# Reading mutations in a minibinder against a CheX-like domain

The target was a chemotaxis phosphatase CheX-like domain-containing protein from a Planctomycetaceae bacterium, possibly represented here by just one domain.

Target sequence: MTATIQMPAQADVVELINDLLGLDTQAKPAQAAEICSIAEYVDGDGAAVGYMACDLASGCRLGAALTQVPAGRVDEAIKEKAIPDMLAENLGEIFNICVNLVTPEDGTRVVLGRTAHGASSPHYAELKERLDAATKVDIGMEVARYGHCTLIIAG

Starting minibinder, 69 residues: MSRREELERLREEFEREAERMSPEVANFIRRLLDLMSKLADSDDPRGRRLFRHLLERIQEIMREALEEQ

Here is the predicted structure of the unmutated complex.
Amino acid sequence: MTATIQMPAQADVVELINDLLGLDTQAKPAQAAEICSIAEYVDGDGAAVGYMACDLASGCRLGAALTQVPAGRVDEAIKEKAIPDMLAENLGEIFNICVNLVTPEDGTRVVLGRTAHGASSPHYAELKERLDAATKVDIGMEVARYGHCTLIIAG
Amino acid sequence: MSRREELERLREEFEREAERMSPEVANFIRRLLDLMSKLADSDDPRGRRLFRHLLERIQEIMREALEEQ
Repeated sequence: MTATIQMPAQADVVELINDLLGLDTQAKPAQAAEICSIAEYVDGDGAAVGYMACDLASGCRLGAALTQVPAGRVDEAIKEKAIPDMLAENLGEIFNICVNLVTPEDGTRVVLGRTAHGASSPHYAELKERLDAATKVDIGMEVARYGHCTLIIAG
Repeated sequence: MSRREELERLREEFEREAERMSPEVANFIRRLLDLMSKLADSDDPRGRRLFRHLLERIQEIMREALEEQ
């Protein structure tokens, strides 16, 4: 076994998201859904050490919550089954800051690597295969004004 | 320099440039600065690491926003 990221507790994830968004965020049971967005975490040598992922609705909600994009525009993105570039950029920022949830205390450096949004995007198939092979934890939460979000953390 | 002093200097730098950014980017930076404020007195190593991460990330975001004009 060479997995080196630290798997965070649900409470730690919810607390960081709550503080980052500035919105009341409560732990909830995770909800299974088709993965839309995948982020890779890499060590100092560029080797993949873990992943974070979410479904389309969760990604749109989290991305919109970050800059308080109106919920109606989130609803349209979900209906169209595609995450708009602006929301994907915001979601990427969330993934970036979430490095701090998965960085081991032993000093191993972890940084955000590649991200993929949508099944037809570059790297999605490769990242999805690696995500599917990894050990996963599903973290569910309810974000005020935006709704339920599930983050998958894999290592 | 203390984290409080670093935060104050970063906030002053941000305020000087805020009108040259989109409202959305400026509002996002303000929220990150507020989060940094909660972490400024943290004794927790994760809090200290997050504070440093946010400081560096805000500087990068500002640089990118001003470059794009």

The site was mostly helical, mixing nonpolar side chains with amides and acids. On binder helix 2, F28 lay against target L66 and E93, R31 hydrogen-bonded to the backbone of target L66, and L35 and K38 met target D19. Binder helix 3 placed L50, H53, L54 and R57 along target E93, N96, I97 and N100. Below, residues belong to the binder unless labelled as the target's.

All structures and binding effects here were computed rather than measured. Each candidate was built on the running best, initially the starting design, and compared with it.

## L32Q/H53W

Predicted affinity for L32Q/H53W was severely compromised. L32 had grazed target L20 and I97, while H53 had hydrogen-bonded to target N96 and N100. The candidate could not be placed reliably on the target. Either a polar glutamine near nonpolar residues or an oversized tryptophan could have been responsible. The starting design remained the running best.

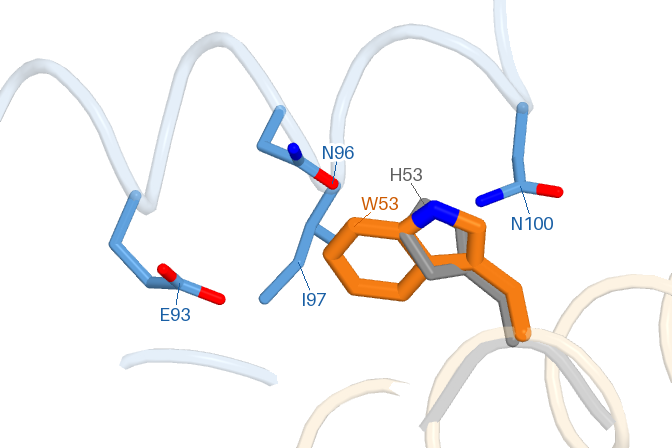
H53W laid onto the earlier design's pose, with the old side chain gray, the new one orange, and target E93, N96, I97 and N100 blue. Throughout, dashed lines are the polar contacts of just the one model drawn; the text counts only contacts that most of the models share.

## L35M/R46K/R57F

With L35M/R46K/R57F applied, modelled binding was enhanced. M35 kept leucine's contact with target D19 and also reached target L20. Position 46 exchanged a salt bridge to target D12 for one to target E105. F57 gave up arginine's salt bridge to target E93 but rested against both that residue and target I97, while F28 lost contact with target E93.

Added nonpolar packing may have helped, although no mutation was isolated. All three were carried forward.

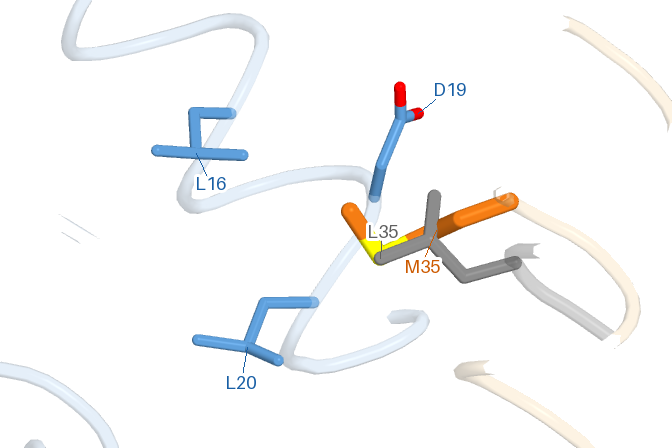
L35M beside target L16, D19 and L20.

## I61K

The computed verdict on I61K was beneficial. The isoleucine, on helix 3, had made no lasting target contact, whereas lysine formed a salt bridge with target E93. L54 also settled against target I97. The lysine plausibly replaced the positive partner that the acid had lost with R57F. This candidate became the running best.

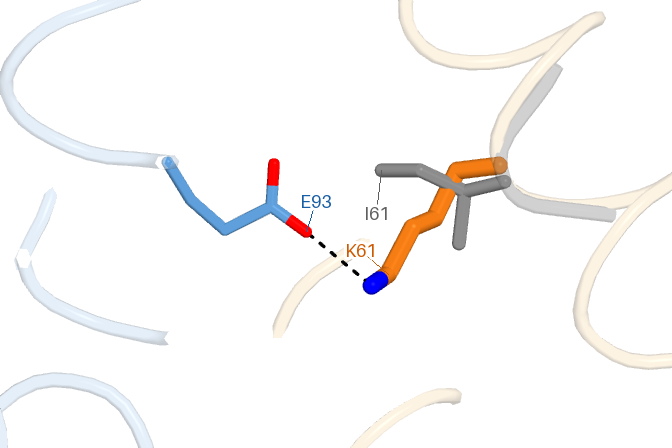
I61K beside target E93.

## D43P

Predicted affinity for D43P was essentially unaltered. Neither aspartate nor the more rigid proline engaged the target steadily from this loop position. The mutation was not kept.

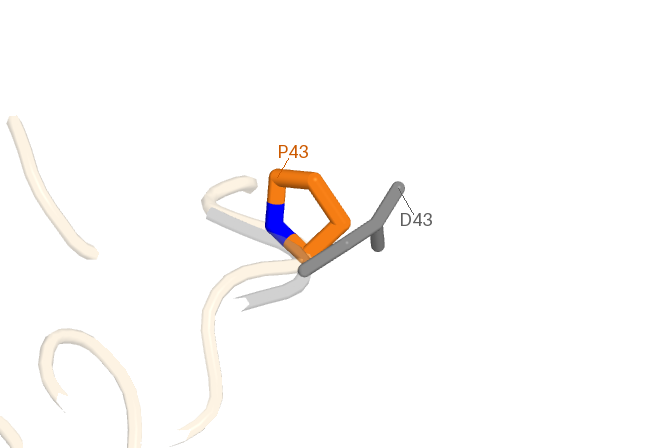
D43P, with no target residue close enough to draw.

## L32Y/F57W

With L32Y/F57W, expected binding fell sharply. L32 had sat at the edge of target L20 and I97, and F57 had covered target E93, N96 and I97. No reliable bound arrangement emerged. Both mutations added bulk, so crowding around target I97 is a reasonable guess, but the blame could not be divided. Both were discarded.

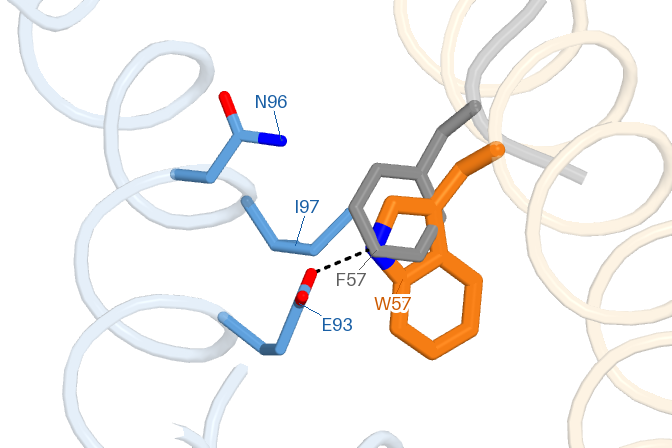
F57W with target E93, N96 and I97.

## E24Q

E24Q was judged inconsequential for predicted binding. Glutamate on helix 2 had only brushed target T67, and neutral glutamine packed against it. Closer contact there apparently added little, and E24 stayed.

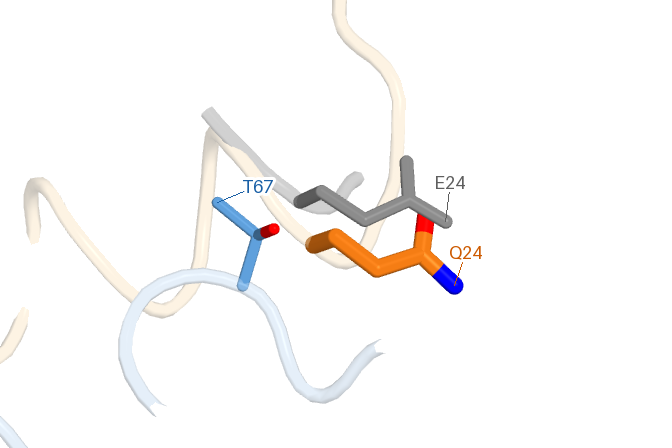
E24Q beside target T67.

## H53A

Modelled affinity for H53A was badly compromised. Histidine had hydrogen-bonded to target N96 and N100 and packed against these and target I97. Alanine scarcely reached target N100, and L54 lost its contact with target I97. This single mutation suggested that position 53 needed enough size and polarity to engage the target's amides. H53 was retained.

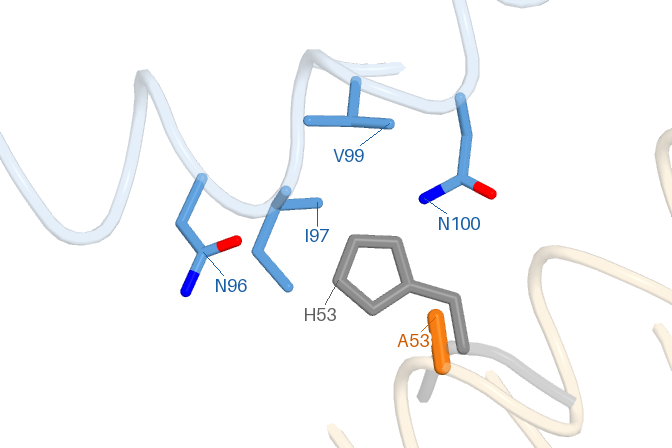
H53A with target N96, I97, V99 and N100.

## L50Y/H53N/K61E

With L50Y/H53N/K61E applied, predicted binding was roughly maintained. Y50 lay against target N100, as leucine had. N53 kept the hydrogen bond to target N100 but lost histidine's other contacts. E61 replaced a salt bridge with a negative charge near target E93, and L54 came away from target I97.

Meanwhile, P45 gained contact with target D106, and K46 packed against target T103 and hydrogen-bonded to its backbone. Gains may have offset losses, so the tie did not show that each mutation was harmless alone. None was kept.

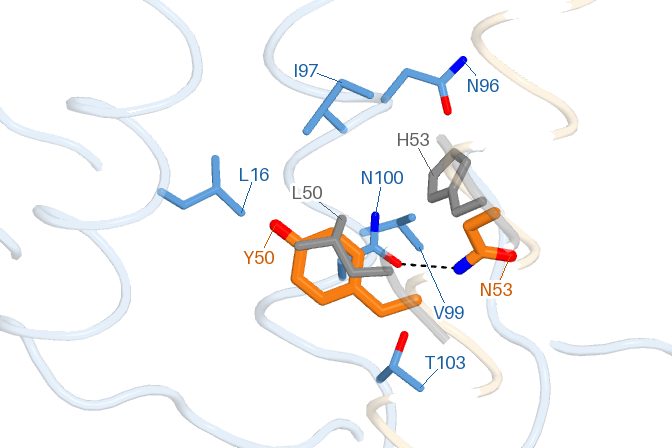
H53N and L50Y with target L16, N96, I97, V99, N100 and T103.

## R31H/L50R/F57M

The computed verdict on R31H/L50R/F57M was strongly detrimental. R31 had hydrogen-bonded to the backbones of target L20 and L66, L50 had touched target N100, and F57 had lain across target E93, N96 and I97. The new complex was too uncertain to read. Histidine's shorter reach, a charge at position 50 or the missing ring at 57 could each have contributed. The running best stood.

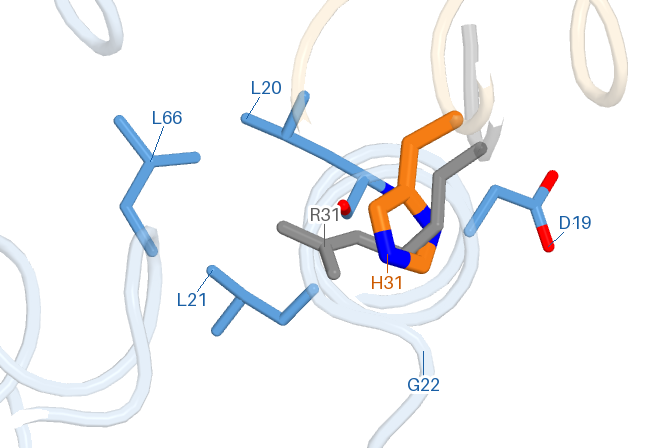
R31H with target D19, L20, L21, G22 and L66.

## R31W/M35F

Predicted affinity for R31W/M35F dropped steeply. R31 had bonded to the target backbone and leaned on target L21, while M35 had rested on target D19. With both made aromatic, no dependable binding geometry was found. Tryptophan cannot reproduce arginine's spread of hydrogen-bond donors, and either ring may have crowded helix 2 against the target. Neither was carried forward.

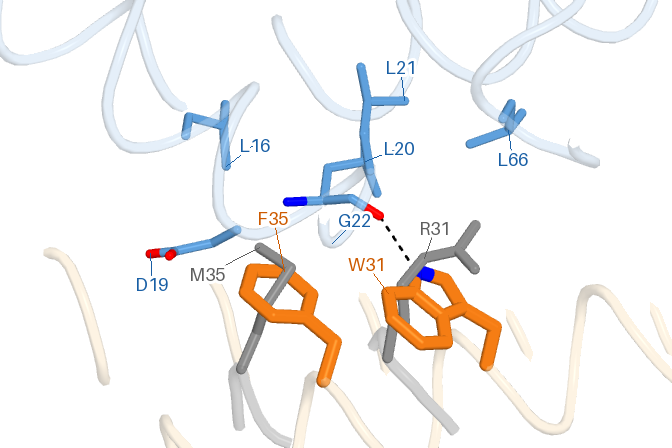
R31W and M35F with target L16, D19, L20, L21, G22 and L66.

## D34A/L50F

With D34A/L50F, modelled binding was greatly enhanced. Position 34 made no lasting target contact before or after. Where leucine had met only target N100, F50 also reached the nonpolar target residues L16 and I97.

Nearby, P45 gained contact with target D106, and K46 hydrogen-bonded to the backbone of target N100. Less favorably, D44 approached the like charge of target E105, R49 left target T103, and H53 lost its hydrogen bond to target N100.

Better filling of a hydrophobic patch is the likeliest explanation, though a contribution from D34A could not be excluded. The earlier Y50 had not made those nonpolar contacts, perhaps because of its hydroxyl or its accompanying mutations. D34A/L50F became the running best.

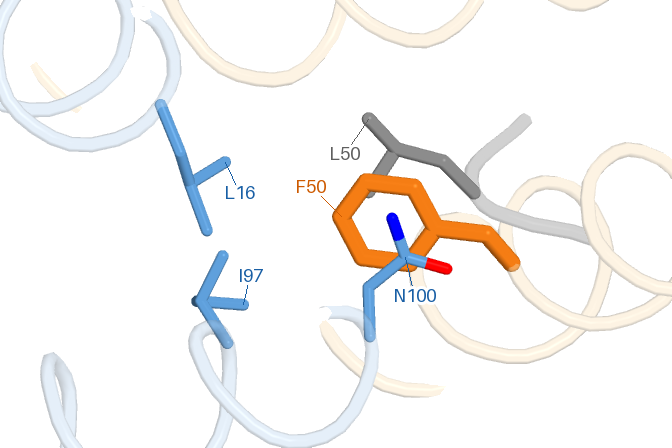
L50F with target L16, I97 and N100.

## S2T

S2T proved inconsequential in the prediction. Neither serine nor threonine contacted the target steadily from the binder's N-terminal loop. S2 stayed.

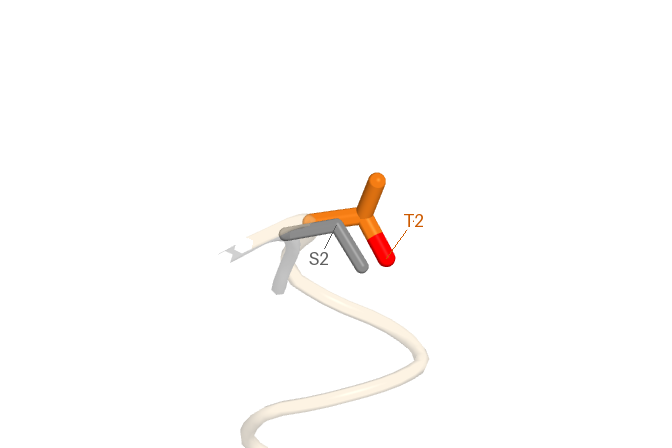
S2T, with no target residue near enough to draw.

## L54N

Expected affinity for L54N was severely compromised. Leucine had packed against target I97, which asparagine hardly reached, and renewed contact between R49 and target T103 did not compensate. A polar amide probably suited this nonpolar environment poorly, since burying one costs its hydrogen bonds to water. L54 was retained.

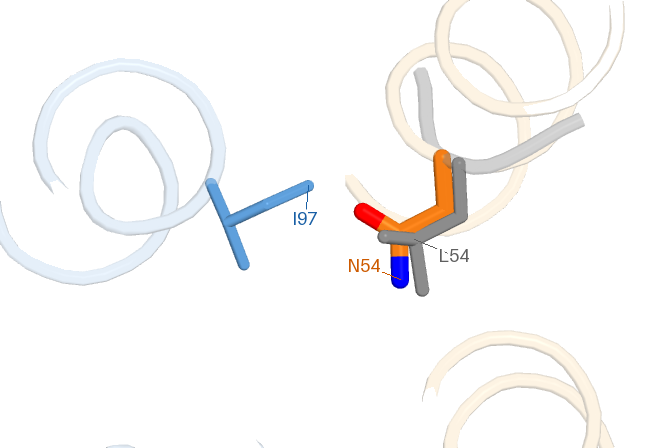
L54N beside target I97.

## R49A

With R49A applied, predicted binding was about the same. Arginine had hydrogen-bonded to the backbone of target G107 but also pressed against the like-charged target R109. Alanine simply touched target G107, while E56 gained a salt bridge to target R109 and F28 met target E93. These changes may have balanced the lost hydrogen bond. The mutation was not adopted.

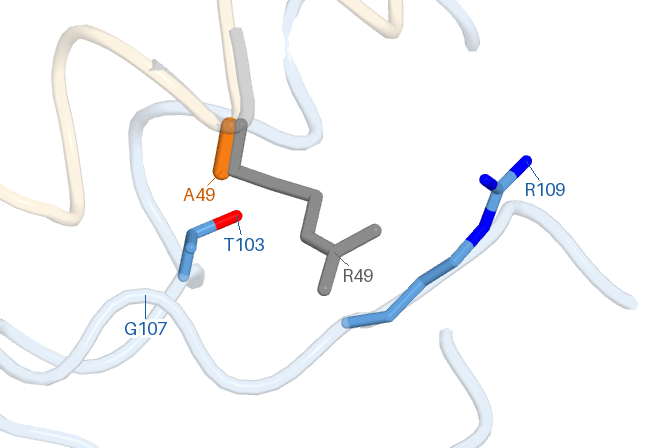
R49A with target T103, G107 and R109.

## R9H/P23K/R49A

The computed verdict on R9H/P23K/R49A was neutral. Positions 9 and 23 had no lasting target contact in either form. A49 again traded arginine's interactions for contact with target G107, and E56 again paired with target R109, echoing R49A alone. The running best was unchanged.

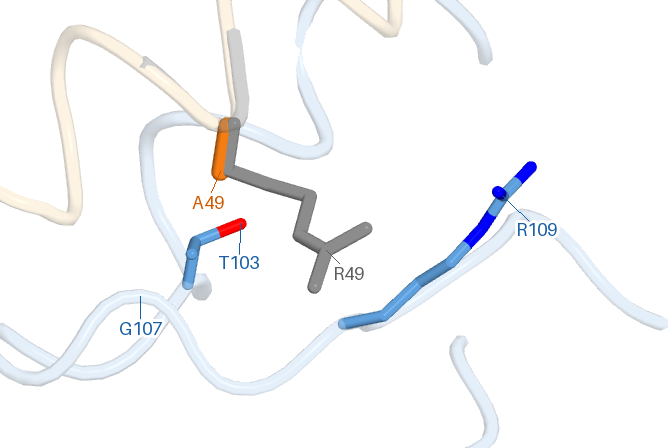
R49A in this candidate, with target T103, G107 and R109.

## R9H/V25L

Modelled affinity for R9H/V25L was essentially unaltered. Position 9 on helix 1 and position 25 on helix 2 stayed out of steady contact with the target, which probably explains their tolerance. Neither mutation was kept.

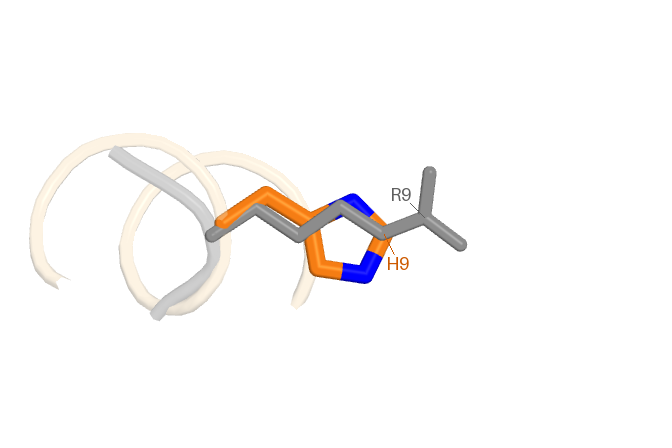
R9H, with no target residue within drawing range.

## E24A

With E24A, expected binding was maintained. In the running best, E24 now rested against target T67, and alanine did likewise. Together with E24Q, this suggested that neither charge nor length mattered much there. E24 stayed.

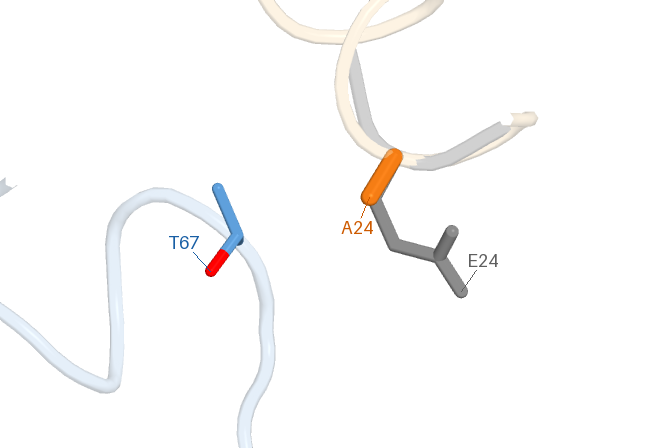
E24A beside target T67.

## R52D/L66E

R52D/L66E was judged inconsequential for predicted binding. Neither of these positions on binder helix 3 engaged the target steadily, before or after. E56 gained a salt bridge to target R109, again without a net benefit. The mutations were not adopted.

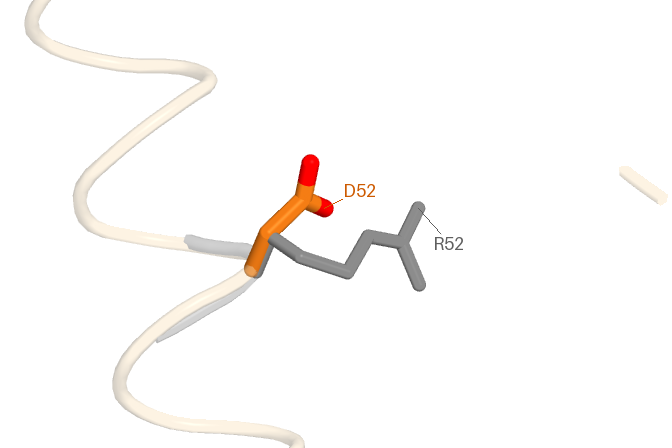
R52D, with no target residue close enough to draw.

## The final design

The overall best carried D34A/L35M/R46K/L50F/R57F/I61K. It was predicted to bind far better than the starting design, with a confidently modelled interface.

Final sequence: MSRREELERLREEFEREAERMSPEVANFIRRLLAMMSKLADSDDPKGRRFFRHLLEFIQEKMREALEEQ

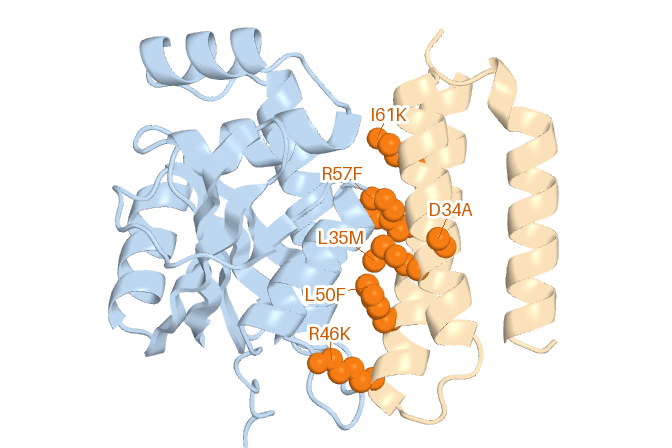
The final complex, with the target pale blue, the binder pale orange and side chains that differ from the start as orange spheres.

## What this target wants from a binder

The predictions favored a nonpolar cluster around target I97, built from L32, F50, L54 and F57, with F50 extending to target L16. L54 was tested alone, whereas both phenylalanines arrived alongside other mutations. Beside this cluster, they favored a hydrogen-bonding side chain such as histidine at 53, facing target N96 and N100, and lysine at 61 opposite target E93.

The favored design also kept R31 bonded to the backbones of target L20 and L66, with F28 packed alongside. M35 and a salt-bridging K38 met target D19, and K46 paired with target E105. None of these was tested in isolation.

The predictions argued against alanine at 53 or a polar amide at 54. Combinations that replaced R31 or L32, including all those introducing tryptophan, also fared very poorly. Candidates that changed only peripheral positions such as 24 and 49, or residues away from the target, left predicted binding about where it was.